# Fitting a minibinder to a Demequina antitoxin

A protein surface that mixes hydrocarbon, charge and exposed backbone poses a problem of chemical matching. Covering nonpolar groups releases water favorably, but covering polar groups carries a cost unless they find new partners. The target here, a type II toxin-antitoxin system prevent-host-death family antitoxin from Demequina, presented such a surface: strands bearing leucines and valines among glutamates, a loop of glycine, serine and proline, and a helix offering tyrosine and acidic side chains.

Target sequence: MTATSDYPSMADARASLAAVLDAAAAGGAVTIGRRGRPASAVVGAEQLRAFLARSVPSRAQVLVEDDGFVLLLEGSPFVSEGETLDDAVTEMILALREYAEDWVDHLHAASNHEQSWGLVNLVRLSDDGQLAGWLTA

Starting minibinder, 64 residues: SQKLLVKFYKLALSIWKKIIHLSDKVDLKMYRGDNGRYAIEVTIDDDIYIYLMNKNGDVKKIKL

Predicted starting complex, target first:
Amino acid sequence: MTATSDYPSMADARASLAAVLDAAAAGGAVTIGRRGRPASAVVGAEQLRAFLARSVPSRAQVLVEDDGFVLLLEGSPFVSEGETLDDAVTEMILALREYAEDWVDHLHAASNHEQSWGLVNLVRLSDDGQLAGWLTA
Amino acid sequence: SQKLLVKFYKLALSIWKKIIHLSDKVDLKMYRGDNGRYAIEVTIDDDIYIYLMNKNGDVKKIKL
Repeated sequence: MTATSDYPSMADARASLAAVLDAAAAGGAVTIGRRGRPASAVVGAEQLRAFLARSVPSRAQVLVEDDGFVLLLEGSPFVSEGETLDDAVTEMILALREYAEDWVDHLHAASNHEQSWGLVNLVRLSDDGQLAGWLTA
Repeated sequence: SQKLLVKFYKLALSIWKKIIHLSDKVDLKMYRGDNGRYAIEVTIDDDIYIYLMNKNGDVKKIKL
């Protein structure tokens, strides 16, 4: 027996969608059940983004080379470069967005990519300014 | 050296871009040795490959 969902079915959630969204905006994790499937949670997007930004460190390192900047994320295969730090950050954001799209497209089922869930959803929930802040924090 | 570290990350990124579309079961792990040498472990399905980079930036690929 699993915990009872706030809305035990899709039909229940659909009938009360405004209430679901209002409760999530108020800070609650609103659960929606699906027969034969794990329950889902509806949460405020900015609240989740902020939590992920605190919980998923970028591990970014800035290196100065002869005539530019290199940005790399320690322990992961992400590296970018630019004449300015802003250029390197912009290139990194594009790379992260490309990875997040690929992850959603076909890496989701592999258990060895489950740890990327946090990074991918942080990237998907963030605008460029938020990601730049996360990379330079 | 900083240039060798950057070359290592660029190698890892280039490998990752090539393999990410080959299978749903791909992974890449990066290793930095104490002696200034670097390694990348690539998993594609059940196959494991090791890329070894020496202090000069030369790369060897080994299938385990």

In the starting model, the binder's first helix ran from the target's strand residues L63, V70, L72 and V79, past its loop at P77, to its Y99 and D102. The binder's first strand also met the P77 loop. All structures and all gains or losses in binding described here came from computation, and none was checked by experiment. Each trial made one mutation in the incumbent, the best design up to that point, and was judged against it.

## Trial 1: L5->E

With L5->E, in the binder's first helix, predicted affinity decreased. Leucine had rested against target L72, whereas glutamate only grazed target Q61. A carboxylate was probably a poor substitute for hydrocarbon beside this nonpolar patch, and the starting design remained the incumbent.

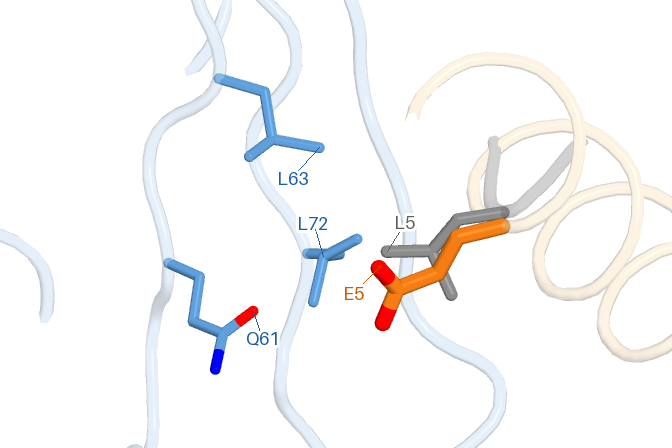
L5->E near target Q61, L63 and L72, with the old side chain in gray, the new one in orange and target residues in blue. These views use one predicted model apiece and draw its polar contacts as dashes; the description keeps to bonds found in a majority of the models.

## Trial 2: L28->W

The first-strand mutation L28->W was computed to be strongly unfavorable. Tryptophan met target P77 as leucine had, but binder I20 lost its contact with target Y99. That change elsewhere suggested that making room for the large indole ring disturbed the seating of the helix.

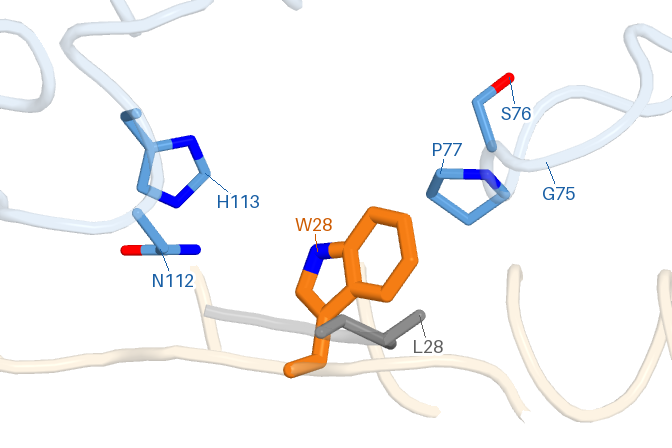
L28->W with target G75, S76, P77, N112 and H113.

## Trial 3: I20->D

After I20->D, in the first helix, the modelled interface deteriorated sharply. Isoleucine had lain against target Y99, D102 and L107, with its backbone hydrogen-bonded to target H106. The mutant could not be placed reliably on the target, so its contacts were unknown. Bringing a negative charge next to target D102 was a plausible cause.

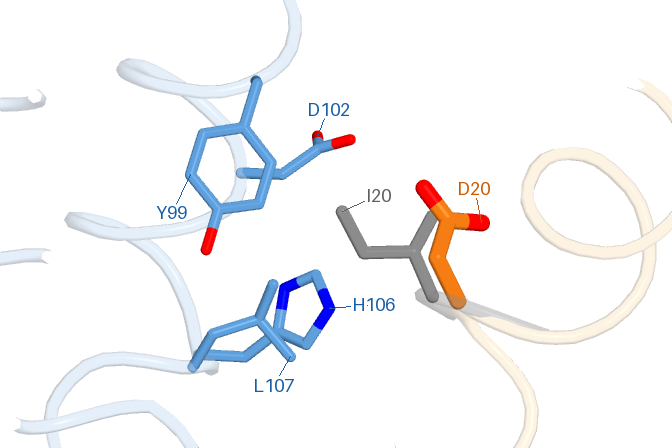
I20->D among target Y99, D102, H106 and L107.

## Trial 4: V6->H

The first-helix mutation V6->H left predicted affinity essentially unchanged. Histidine preserved valine's contact with target V70 and added hydrogen bonds to target E65 and E81. Polar groups must give up water to bond with each other, which may have cancelled the benefit. The mutation was not kept.

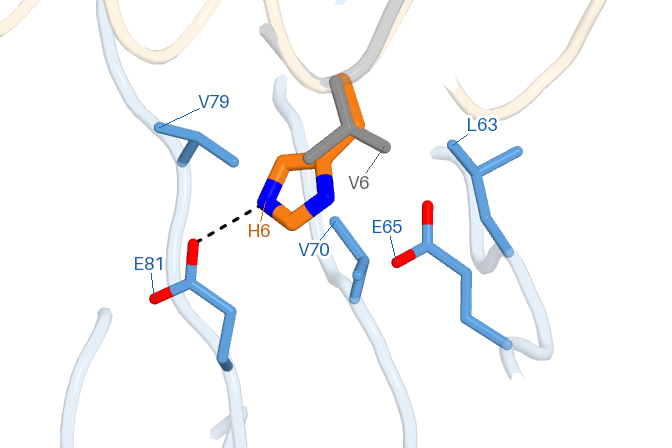
V6->H beside target L63, E65, V70, V79 and E81.

## Trial 5: S23->V

S23->V, in a binder loop, was computed to be neutral. Serine had only brushed target L107, and valine made no consistent contact with the target. The added hydrocarbon apparently had nothing to cover, and serine stayed.

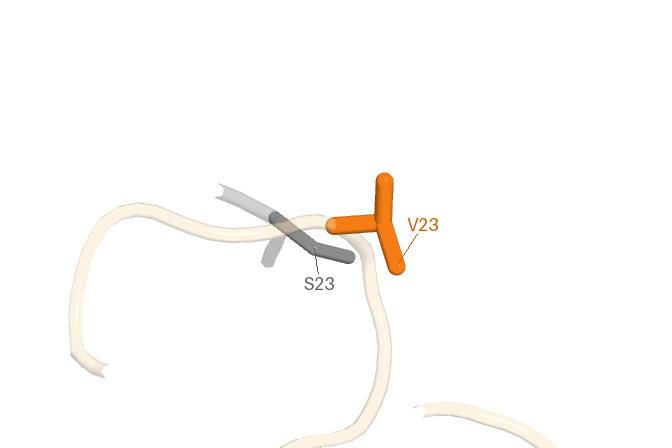
S23->V, with no target residue near enough to be drawn.

## Trial 6: A12->S

The A12->S variant was predicted to bind about as well as the incumbent. Both residues sat against target P77 from the middle of the first helix. Serine, only a hydroxyl larger, seemed to fit the same space without adding anything useful, and alanine was retained.

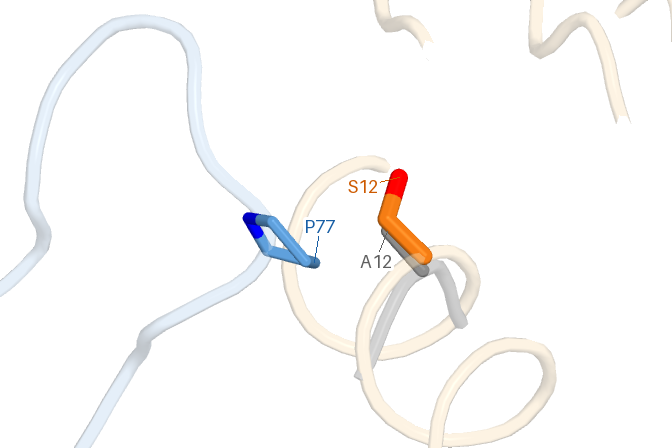
A12->S next to target P77.

## Trial 7: L5->W

L5->W caused a large decrease in predicted affinity. Leucine had joined the first helix to target L72, but with tryptophan no dependable bound arrangement emerged. Hydrophobic character alone appeared insufficient here, perhaps because the rigid indole could not fit the space that leucine occupied.

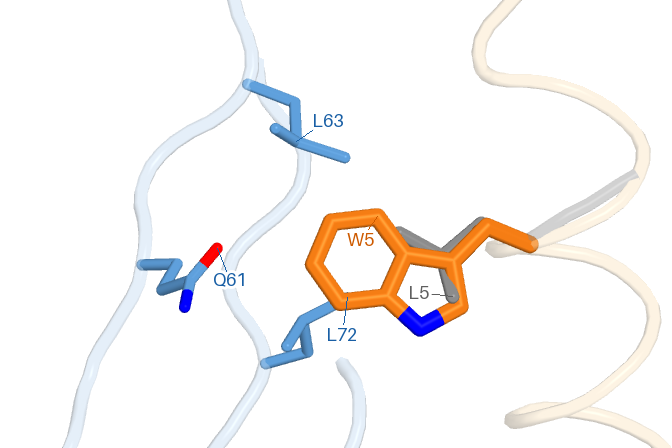
L5->W with target Q61, L63 and L72.

## Trial 8: M30->Y

The design carrying M30->Y, in the first strand, was predicted to bind far worse. Methionine had lain along target S76 and P77, while the mutant's placement was too uncertain for contacts to be assigned. A flexible chain may have followed the contour of the loop in a way that a flat ring could not.

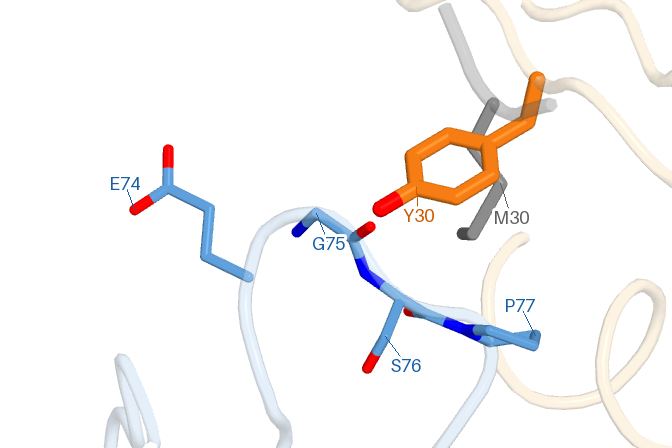
M30->Y alongside target E74, G75, S76 and P77.

## Trial 9: L28->F

With L28->F, the modelled interface deteriorated. Leucine and phenylalanine both contacted target P77, so the contacts did not explain the result. Together with the larger loss for tryptophan, it suggested that this strand position accommodated aromatic bulk poorly.

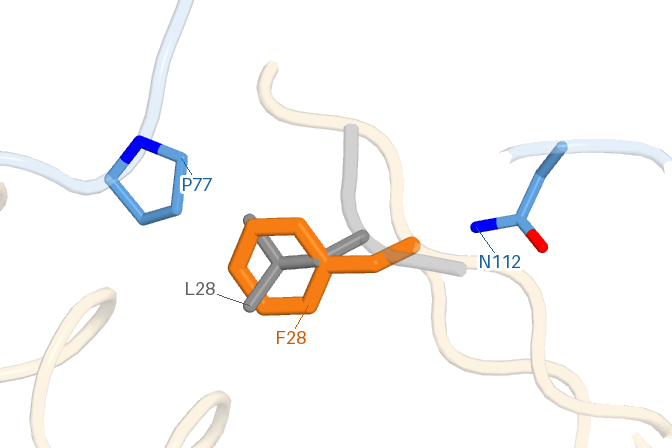
L28->F near target P77 and N112.

## Trial 10: V6->I

With V6->I, predicted affinity increased. Valine had contacted target V70, and isoleucine extended that contact to target L63 and E65. Nearby in the first helix, binder K3 gained a salt bridge to target E65. The extra carbon probably filled space over the target's strands without the cost of dehydrating a polar group such as histidine, and the salt bridge may have contributed. This design became the incumbent.

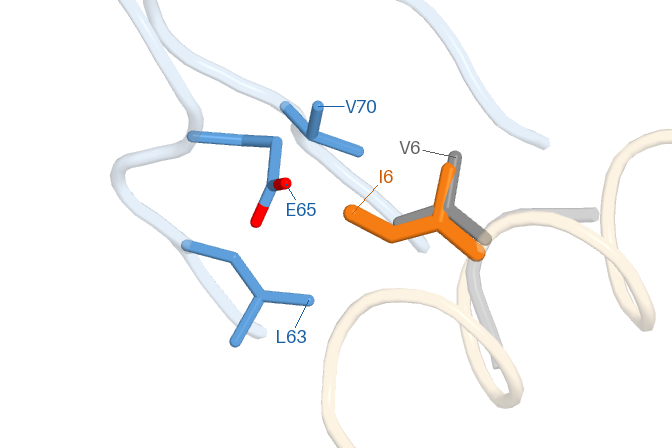
V6->I with target L63, E65 and V70.

## Trial 11: A12->L

A12->L was computed to be highly unfavorable. Leucine still met target P77, and binder M30 gained a contact with target G75, but losses ran along the helix. Binder K3 lost its salt bridge to target E65, binder Y9 left target E74, and binder L13 left target P77. The larger side chain seemed to act as a wedge between helix and target.

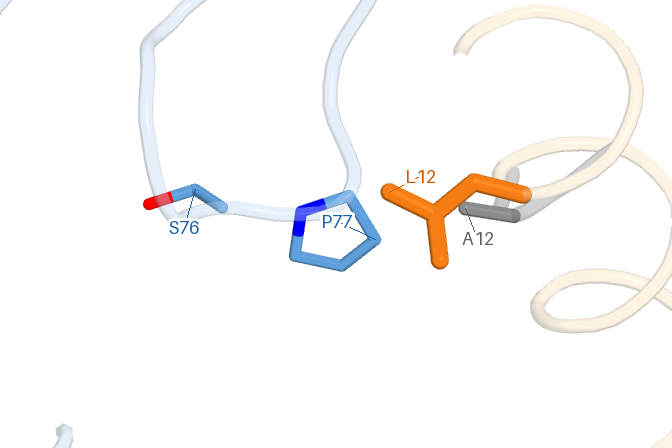
A12->L beside target S76 and P77.

## Trial 12: K10->E

The charge reversal K10->E, in the first helix, decreased predicted affinity. Lysine had formed a salt bridge with target E81, whereas glutamate made only glancing contact with target V79. The likely cost was the exchange of an attraction for a repulsion between carboxylates.

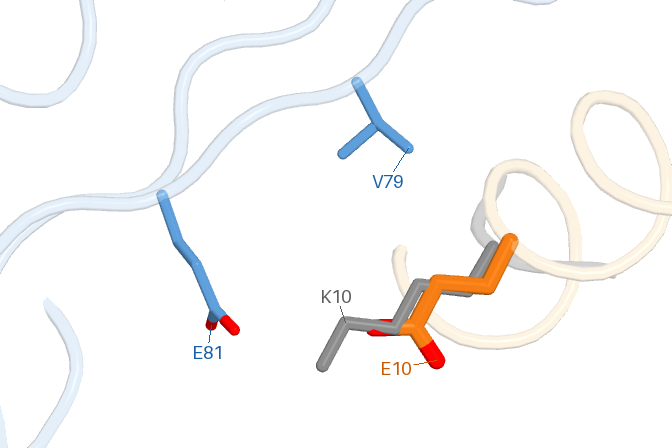
K10->E near target V79 and E81.

## Trial 13: L13->A

After L13->A, the modelled interface improved. Leucine had pressed against target P77 and V79, which alanine scarcely reached, so the contacts alone did not account for the gain. One possibility was that leucine had crowded this spot and its removal let the first helix settle more comfortably. The mutation joined V6->I in the incumbent.

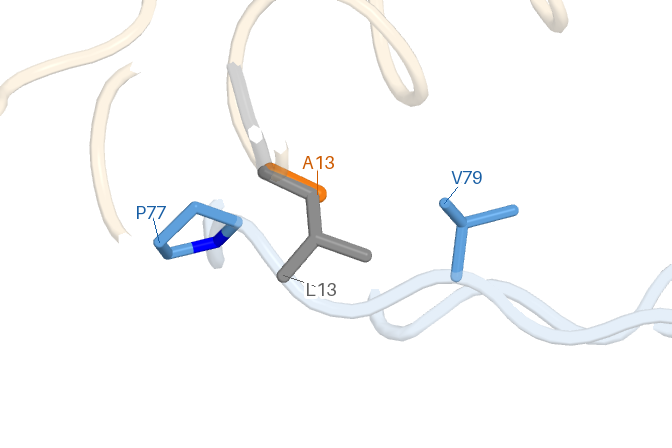
L13->A with target P77 and V79.

## Trial 14: A13->Y

The A13->Y variant was predicted to bind worse. Where alanine had only skimmed target P77 and V79, tyrosine engaged both and also reached target F78 and A95. As with leucine, broader contact went with a poorer result than alanine gave, consistent with limited room beneath this part of the helix. Alanine stayed.

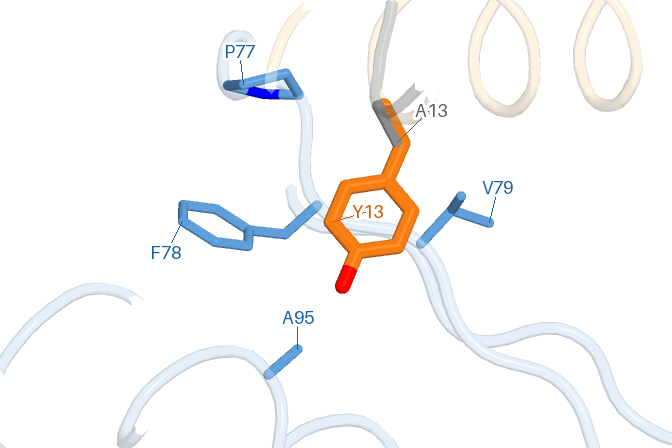
A13->Y among target P77, F78, V79 and A95.

## Trial 15: I20->T

I20->T was computed to be favorable. In the incumbent, isoleucine contacted target Y99, D102 and L107 but no longer made the starting design's backbone hydrogen bond to target H106. Threonine regained that bond and, of those contacts, kept only L107. Branched like isoleucine but smaller and more polar, it may have suited this partly polar region while avoiding the charge of aspartate. It was carried forward with V6->I/L13->A.

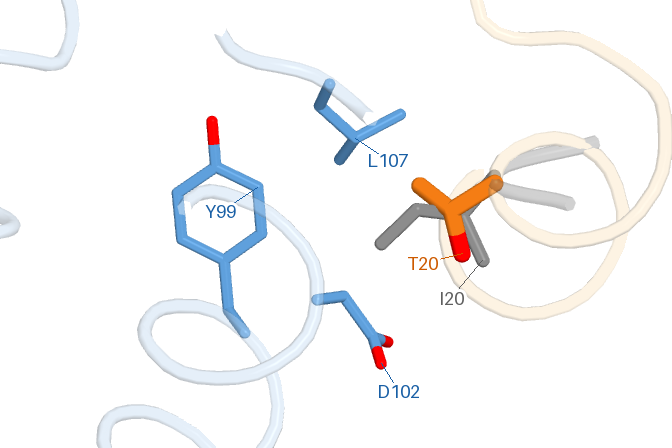
I20->T near target Y99, D102 and L107.

## Trial 16: A12->W

Predicted affinity decreased steeply with A12->W. Tryptophan spread beyond alanine's partner, target P77, onto G75 and S76, and binder W16 gained contact with target F78. However, binder Q2 and K3 lost their hydrogen bond and salt bridge to target E65, and binder L28 parted from target P77. As with leucine, bulk here appeared to shift the binder at the expense of interactions elsewhere.

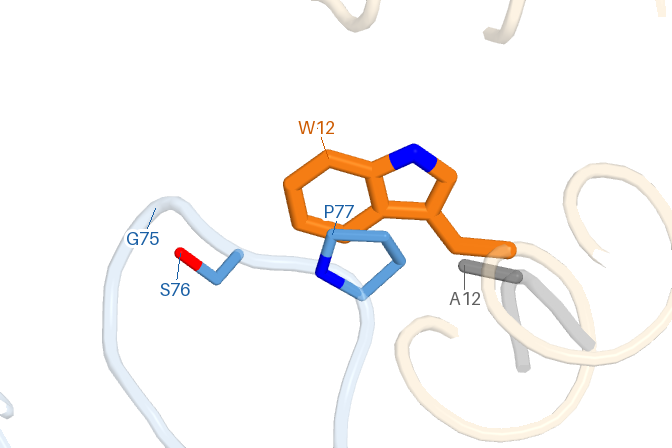
A12->W alongside target G75, S76 and P77.

## Trial 17: M30->T

With M30->T, the modelled interface deteriorated greatly. Methionine's packing against target S76 and P77 gave way to contact with target G75 and hydrogen bonds to the backbone of G75 and S76. Meanwhile, binder Q2 and K3 lost their polar links to target E65, and binder T20 its bond to target H106. The shorter residue may have drawn the strand toward the loop and unsettled both ends of the helix.

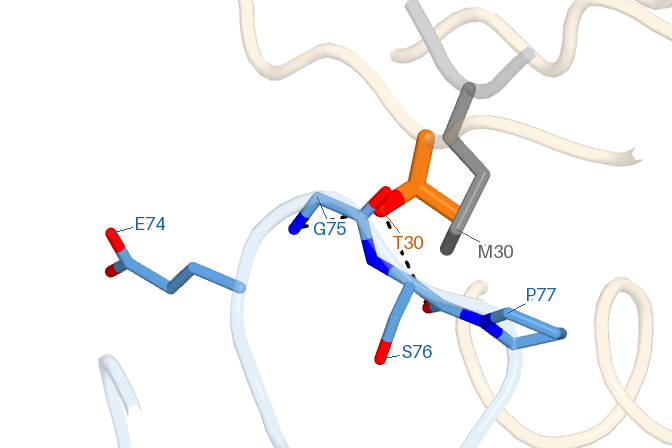
M30->T with target E74, G75, S76 and P77.

## Trial 18: L5->F

L5->F was computed to be unfavorable. Phenylalanine maintained leucine's contact with target L72 and added target L63, so no lost contact explained the outcome. Given the earlier result with tryptophan, a branched aliphatic shape probably fitted this patch better than a ring.

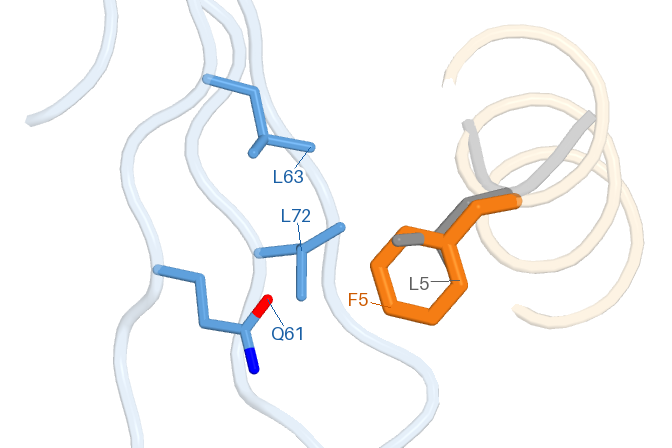
L5->F beside target Q61, L63 and L72.

## Trial 19: K10->M

The design with K10->M was predicted to bind worse. Methionine lay against target V79 and E81 but could not reproduce lysine's salt bridge to E81. Since both removing and reversing the charge were unfavorable, the positive charge itself seemed to matter at this helix position.

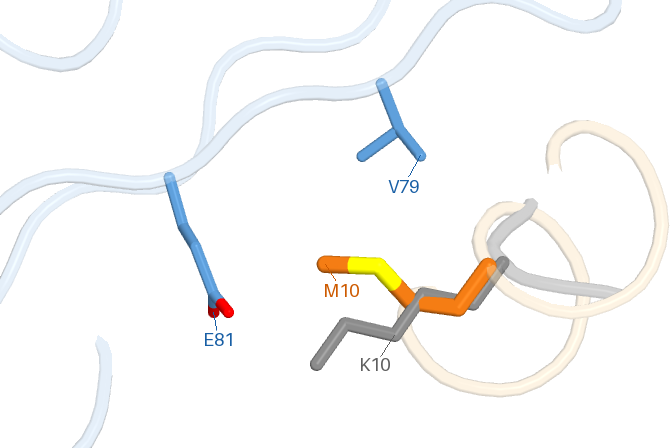
K10->M with target V79 and E81.

## The design with V6->I/L13->A/I20->T

The best design overall carried V6->I/L13->A/I20->T. It was predicted to bind far better than the starting design, and its interface was modelled with confidence.

Final sequence: SQKLLIKFYKLAASIWKKITHLSDKVDLKMYRGDNGRYAIEVTIDDDIYIYLMNKNGDVKKIKL

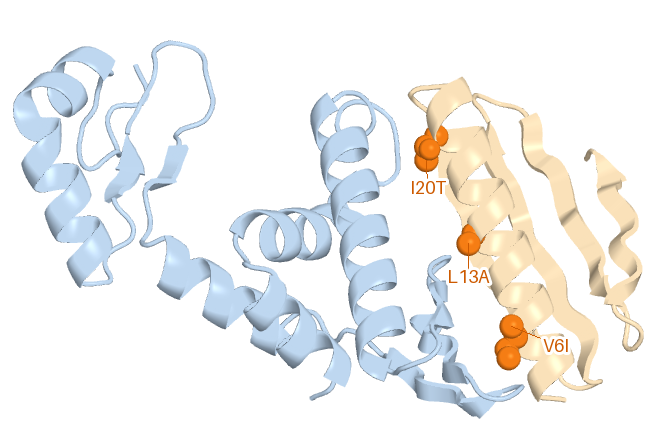
The whole final complex, with the target in pale blue, the binder in pale orange and the side chains changed by V6->I/L13->A/I20->T as orange spheres.

## What the target asked of a binder

Over the target's strands, the predictions favored medium-sized aliphatic side chains: binder L5 against target L72, and binder I6 across target L63, E65 and V70. They also favored positive charge facing the acidic residues, with binder K10 paired to target E81. In the final model, binder K3 likewise bridged to target E65 and D66, and binder Q2 hydrogen-bonded to target V64 and E65. Binder Y9 covered target L72 and V79, and binder W16 covered target P77 and Y99. Q2, K3, Y9 and W16 were never mutated, so their preferences remained untested.

Around target P77, the predictions favored small residues on the binder's helix, alanine or serine at 12 and alanine at 13, together with leucine at 28 and methionine at 30 on its strand. At binder position 20, beside target H106 and L107, neutral threonine did best.

The changes to avoid, on these predictions, were aromatic rings at binder positions 5, 28 and 30, bulk at 12 and 13, acidic residues at 5, 10 and 20, loss of the charge at 10, and shortening to threonine at 30. Added contacts or hydrogen bonds were an unreliable guide to predicted affinity, which seemed to depend more on side chains that let the whole helix stay seated.